Student: The target is pimeloyl-ACP methyl ester carboxylesterase from Sphingobacterium, or possibly one domain of it: MDTIYVFSGLGADRRVFENLDFSGMQVVYVDWLKPRPAEALESYVFRLAEHYQIPKQGANVLGLSFGGMCIAELSKYYDFKKTILISSAKTKDELPKVLGVSKFLSLHKLFAGNQPRFANSKVLYWLFGLKSDEEQFLFDTMLADSDPDFQKWAIDKIVNWENSHVPVNCLHIHGDKDRLIPIQNVDYTIRIKGGGHFMVWNKAAELNYPIRNFLL

The starting design is a 66-residue minibinder: MDFLEDFTDDELIDLYADLREDPRPPARRKYYRNPDGRWEKNPEAPSYLRLLKAILDELRRRRRRR

The predicted pose of the binder on its target:
Amino acid sequence: MDTIYVFSGLGADRRVFENLDFSGMQVVYVDWLKPRPAEALESYVFRLAEHYQIPKQGANVLGLSFGGMCIAELSKYYDFKKTILISSAKTKDELPKVLGVSKFLSLHKLFAGNQPRFANSKVLYWLFGLKSDEEQFLFDTMLADSDPDFQKWAIDKIVNWENSHVPVNCLHIHGDKDRLIPIQNVDYTIRIKGGGHFMVWNKAAELNYPIRNFLL
Amino acid sequence: MDFLEDFTDDELIDLYADLREDPRPPARRKYYRNPDGRWEKNPEAPSYLRLLKAILDELRRRRRRR
């Protein structure tokens, strides 16, 4: 039975993957550790990988958003068997240059409210493509449970990301309505029509077949 | 609402359109009637309406600067 290590995204946790079908796999959910003060992304991802005992060779990995960027960093030193990226980027060139910096800084401002104001929530729902009450409730719950220090640290790492290494054997699934990482800069394997940043949950049915097919 | 500065004209237009098509009713009503029979302010309406107006004001400011 093969193992897959699953990395969530900014403001998210393992619950975001609840609609994905990992049948036939042993799943290890990589929960975020608290970053050290001013910790470099490379140092953090090594510490995270050692904490979860991710093998340096032959591991299967799946990453959502920031989690996929962490996987791309690790791939400089880890020989992953199969890599799946969802709503993510492999290199700095796949992130938007001017407005990507602004949007991620806007996330910090929108997240910084101690309680979600309705106006801030509406902007976040639009940004992440959250339509139903169910997915909006899940998003709000995960964000409320997340560590604001981790979010601030992670946004800084996204804004200043310099990686140019491309993971080998990579299935990169991206939505053409992703407002955080616009698809035009992404060298994707599979485009999901109408998919937003949260498609891992709200379009999981369209993701399950290509993911299972790639893993088996 | 200074975070609006971080979005393009096209993004602000898209956000405005999305907000206008949102079917959630309390955002547009200023008051609702509570079980005690008293009128209370809708806590969503002032914030939501302010966001709609702020987007339009920002787009108008950008047009004036051209």

How does it sit?

Tutor: All structures and binding changes here are computed predictions, not observations. The binder lies against a mostly helical patch. Its Phe3, Phe7, Leu15 and Leu51 cover a nonpolar surface that includes the target's Leu110, Ala119, Val123 and Trp126. Around it, binder Asp6, Glu11, Asp14 and Asp22 pair with target Lys109, Lys103, Arg179 and Lys122, respectively.

Student: What does E44N do in the binder's third helix?

Tutor: It is expected to enhance affinity, and this candidate becomes the running best. Like glutamate, Asn44 rests against the target's Phe118, while binder Phe3 gains contact with target Lys109. A neutral amide may suit an aromatic neighbour better than a carboxylate does.

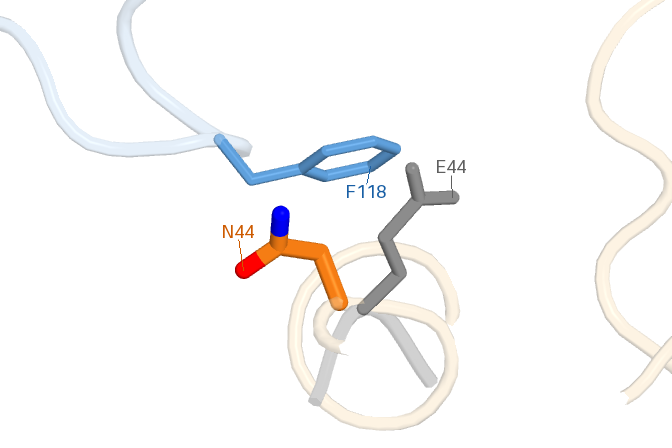
E44N beside target Phe118, with the old side chain gray, the new one orange and target residues blue. Each close-up shows one of several predicted models, with close polar atoms joined by dashes; the text goes by what most predictions agree on, which may be fewer bonds.

Student: What about D6H with R24Y?

Tutor: Computed binding goes down. In the first helix, His6 reaches the target's Leu105 but gives up aspartate's hydrogen bond to Ser106 and salt bridge to Lys109. In the binder's loop, Tyr24 loses arginine's links to target Lys131, Asp133 and Gln136. Either mutation could be responsible.

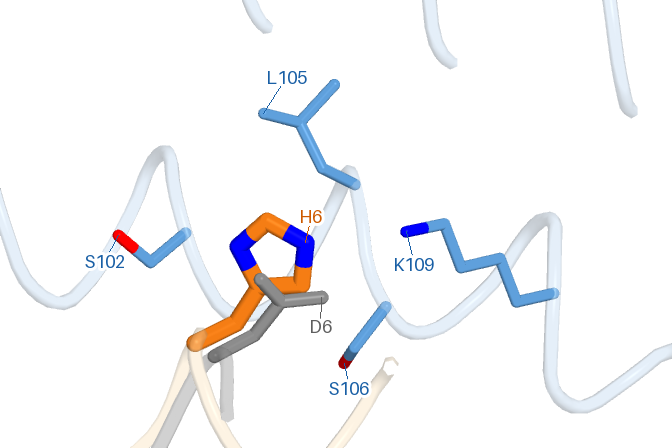
D6H with target Ser102, Leu105, Ser106 and Lys109.

Student: And D6E with L51S?

Tutor: This candidate scores far below the running best, with no reliable placement on the target. Glu6 retains the negative charge, whereas small, polar Ser51 replaces a third-helix leucine that covers target Ala119 and Val123. I suspect the lost nonpolar contact, but the mutations are not separated.

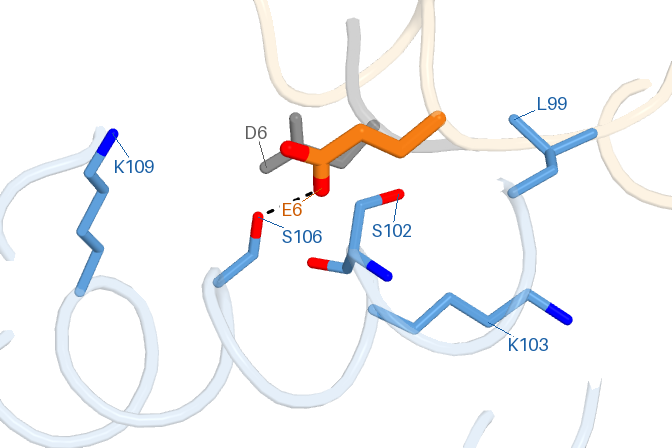
D6E with target Leu99, Ser102, Lys103, Ser106 and Lys109.

Student: How do F3M and D18E fare?

Tutor: The modelled interface deteriorates. Binder Phe3 touches the target's Lys109, Leu110 and Asn120, but Met3 keeps only Leu110. In the second helix, Glu18 stays against target Trp126 and adds salt bridges to Lys131 and Arg179. Those gains may not repay the loss of the ring.

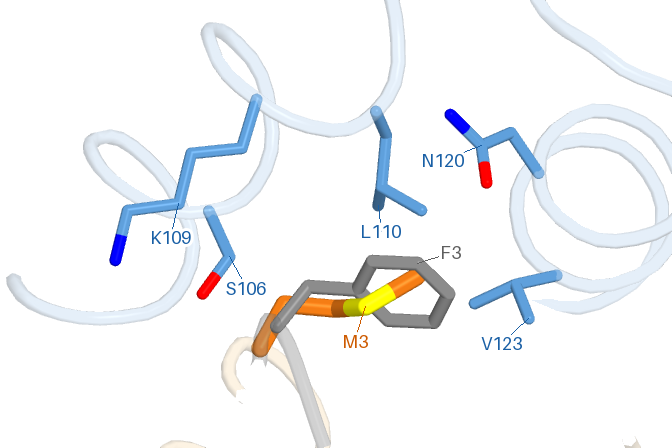
F3M with target Ser106, Lys109, Leu110, Asn120 and Val123.

Student: Suppose we combine D18R and L51R.

Tutor: That is predicted to be severely damaging, and the binder's position becomes uncertain. Arg18 replaces an aspartate beside target Trp126, near positive Lys131 and Arg179. Arg51 brings charge to the nonpolar spot over target Ala119 and Val123. Both are plausible mismatches.

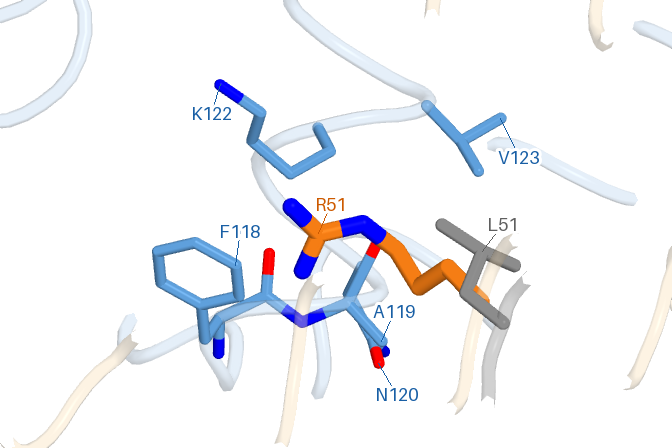
L51R laid onto the earlier design's pose, with target Phe118, Ala119, Asn120, Lys122 and Val123.

Student: What happens with E5G and R24K?

Tutor: They are expected to reduce affinity. Binder Glu5 only grazes target Lys109, and Gly5 makes no lasting contact, though glycine could loosen the first helix. Lys24 preserves the charge yet loses the links to target Lys131, Asp133 and Gln136, perhaps because these need arginine's reach and branched hydrogen-bonding group.

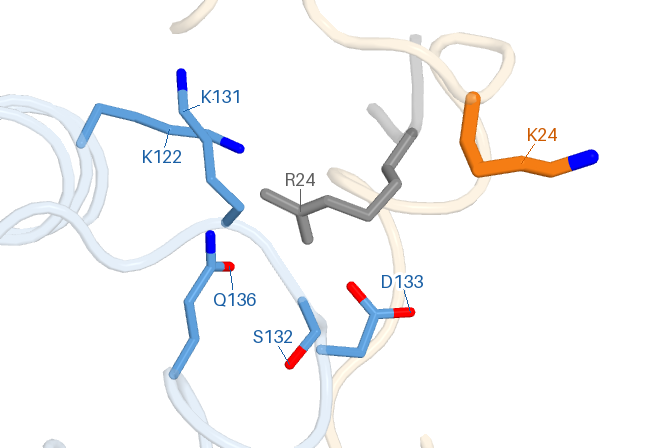
R24K with target Lys122, Lys131, Ser132, Asp133 and Gln136.

Student: What about F7D with D14E?

Tutor: Computed binding goes down sharply, and no dependable bound arrangement emerges. Binder Phe7, in the loop after the first helix, nestles among target Lys103, Ser106, Val123 and Trp126, where burying an aspartate is probably costly. Lengthening binder Asp14 could also upset its bonds to target Trp126 and Arg179.

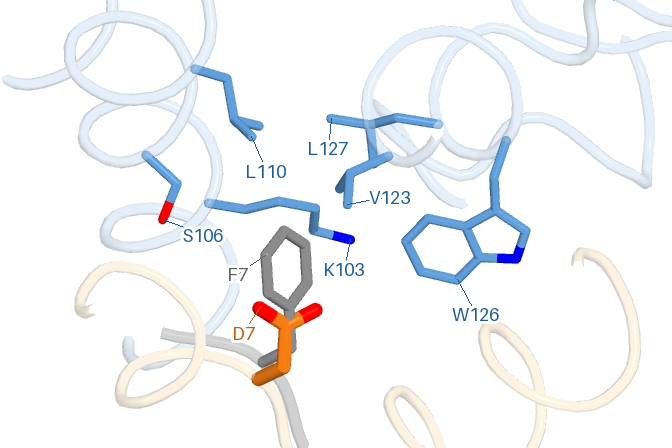
F7D laid onto the earlier design's pose, with target Lys103, Ser106, Leu110, Val123, Trp126 and Leu127.

Student: And F7M with L51A?

Tutor: The pair scores far below the running best and cannot be placed with confidence. Both new residues are nonpolar, but methionine lacks the flat ring and alanine is much shorter than leucine. Both original residues touch target Val123, so size and shape probably matter around it.

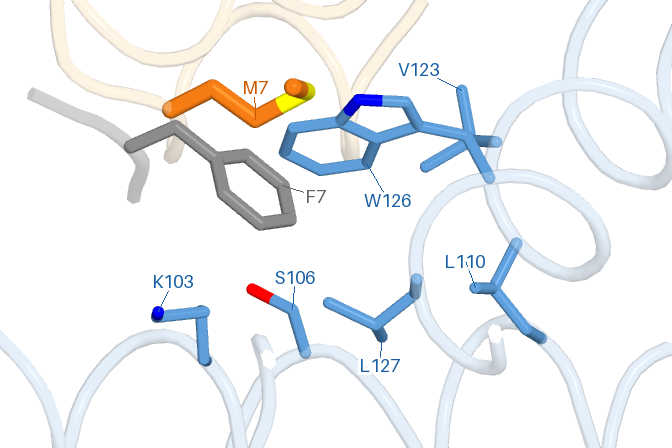
F7M with target Lys103, Ser106, Leu110, Val123, Trp126 and Leu127.

Student: What do E11Q and D14S do in the second helix?

Tutor: They are expected to reduce affinity greatly, leaving the docking in doubt. Binder Glu11 and Asp14 both touch target Trp126 while pairing with Lys103 and Arg179, respectively. Neutral replacements cannot form those salt bridges, which suggests that at least one acid is important.

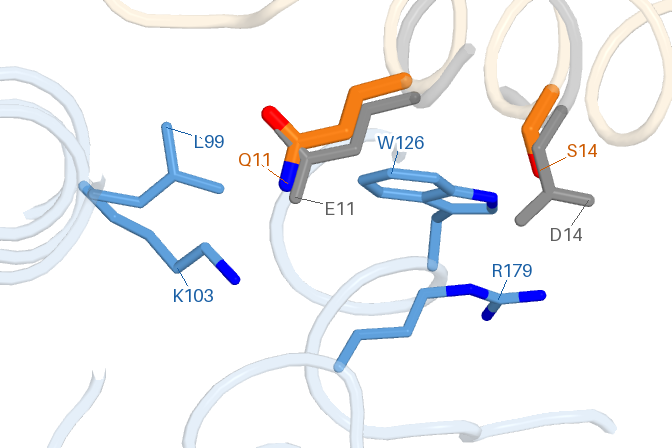
E11Q and D14S with target Leu99, Lys103, Trp126 and Arg179.

Student: How about D6F alone?

Tutor: It is predicted to be tolerated, with no clear gain, so the running best still carries only E44N. Phe6 trades aspartate's polar bonds for contact along target Ser102, Leu105, Ser106 and Lys109, plus a backbone hydrogen bond to Ser102. Binder Asp2 takes over the salt bridge to Lys109, which may help even things out.

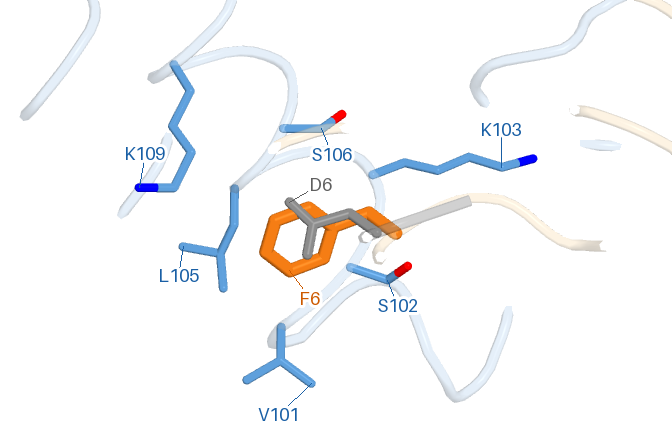
D6F with target Val101, Ser102, Lys103, Leu105, Ser106 and Lys109.

Student: And T8V?

Tutor: Computed binding is essentially unchanged, and the mutation is not kept. Threonine and valine are similar in shape, and either one merely brushes target Leu99 from this binder loop.

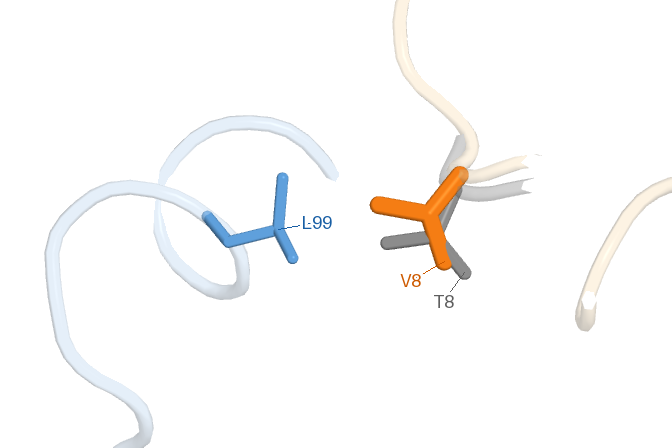
T8V beside target Leu99.

Student: What if D6F comes with E11D?

Tutor: The modelled interface improves, and both mutations join the running best. Phe6 sits as it does alone, with binder Asp2 again pairing with target Lys109. Asp11 keeps glutamate's salt bridge to target Lys103 and its contact with Trp126. Since D6F alone is neutral, the shorter acid seems to help, at least in this combination, though the contacts do not show why.

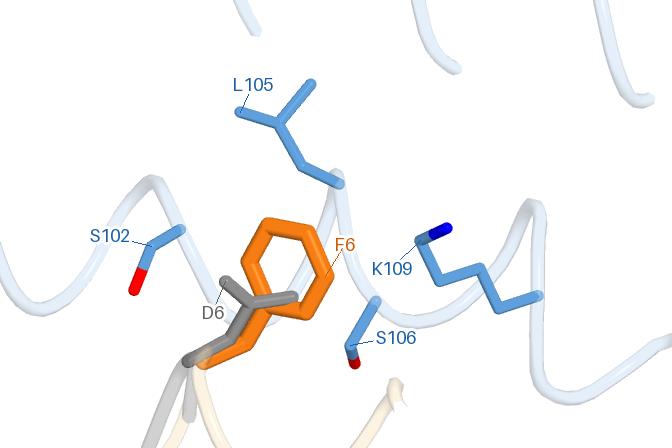
D6F with target Ser102, Leu105, Ser106 and Lys109.

Student: What about P26Y and A45Y?

Tutor: Computed binding goes up substantially, making this candidate the running best. Neither original residue touches the target steadily. From the binder's loop, Tyr26 now hydrogen-bonds to target Asp133, while Tyr45 in the third helix makes no stable contact. Binder Met1 and Phe3 also reach target Ala119, as Leu51 leaves Val123. The new bond is an appealing explanation, but Tyr45 could contribute indirectly.

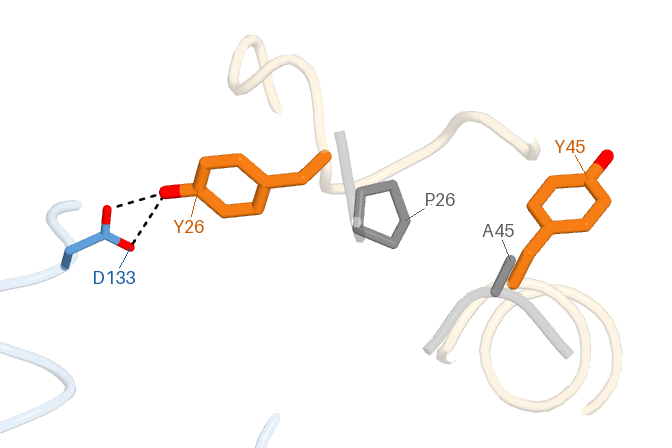
P26Y and A45Y, with target Asp133.

Student: How do D14E and D22A fare?

Tutor: They are predicted to be highly damaging. Glu14 keeps the salt bridge to target Arg179 but loses the hydrogen bond to Trp126, and Ala22 loses the salt bridge to target Lys122. Binder Met1 and Phe3 also slip off target Ala119. Acid length, lost charge or both may matter.

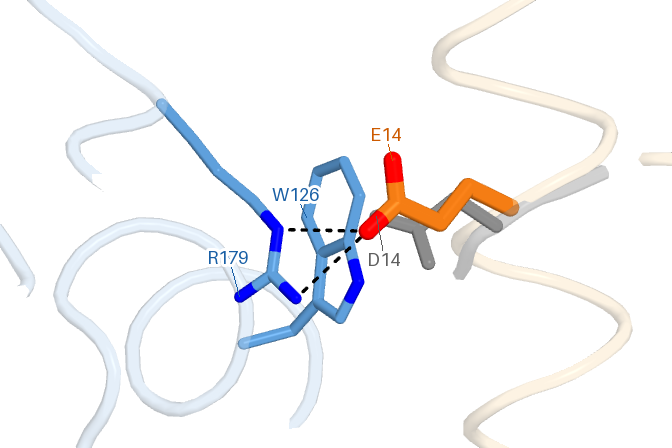
D14E with target Trp126 and Arg179.

Student: What does F3W do?

Tutor: It scores about level with the running best, which retains Phe3. Trp3 still covers target Leu110 and Val123 but loses Ala119 and Asn120. The larger ring may compensate through its own bulk, without any net benefit.

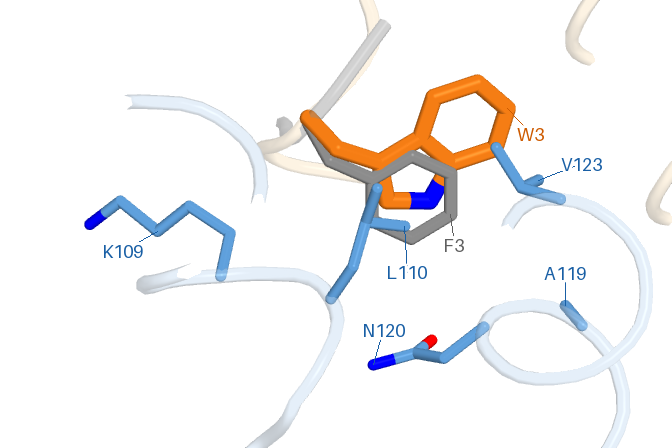
F3W with target Lys109, Leu110, Ala119, Asn120 and Val123.

Student: And S47W with Y48F in the third helix?

Tutor: The modelled interface deteriorates badly. Binder Ser47 and Tyr48 both lie against target Phe118. Trp47 instead meets target Gln115, Pro116 and Ala119, while Phe48 has no persistent contact, and binder Met1 and Phe3 lose target Ala119. The bulky tryptophan may displace the binder, although the missing tyrosine hydroxyl could also count.

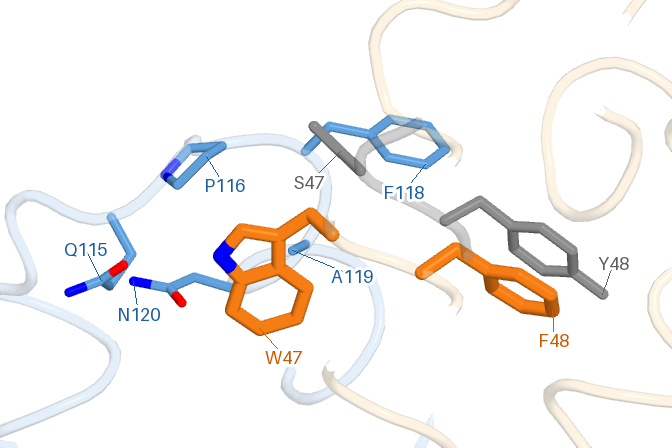
S47W and Y48F with target Gln115, Pro116, Phe118, Ala119 and Asn120.

Student: Which design is best overall?

Tutor: The one carrying D6F, E11D, P26Y, E44N and A45Y. It scores far above the start, with a confidently predicted interface: MDFLEFFTDDDLIDLYADLREDPRPYARRKYYRNPDGRWEKNPNYPSYLRLLKAILDELRRRRRRR

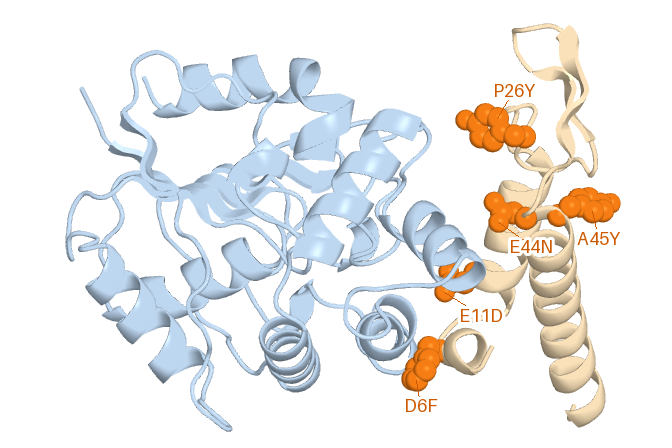
The final complex, with the target pale blue, the binder pale orange and side chains that differ from the start as orange spheres.

Student: So what does this target want from a binder?

Tutor: The predictions favor a well-filled nonpolar centre: an aromatic ring at binder position 3, Phe7 and Leu15 against target Val123 and Trp126, and Leu51 by target Ala119. Around it, they favor binder acids facing the target's positive residues, with Asp11 at Lys103, Asp14 at Arg179 and Trp126, and Asp22 at Lys122. Position 6 accepts aspartate or phenylalanine.

At the edges, they favor binder Arg24 and Tyr26 toward target Asp133, with Tyr45 accompanying Tyr26, and binder Asn44, Ser47 and Tyr48 against target Phe118. They disfavor shrinking or charging the nonpolar centre, neutralizing the acids, replacing Arg24 and crowding position 47, although these warnings rest on paired mutations whose separate effects remain uncertain.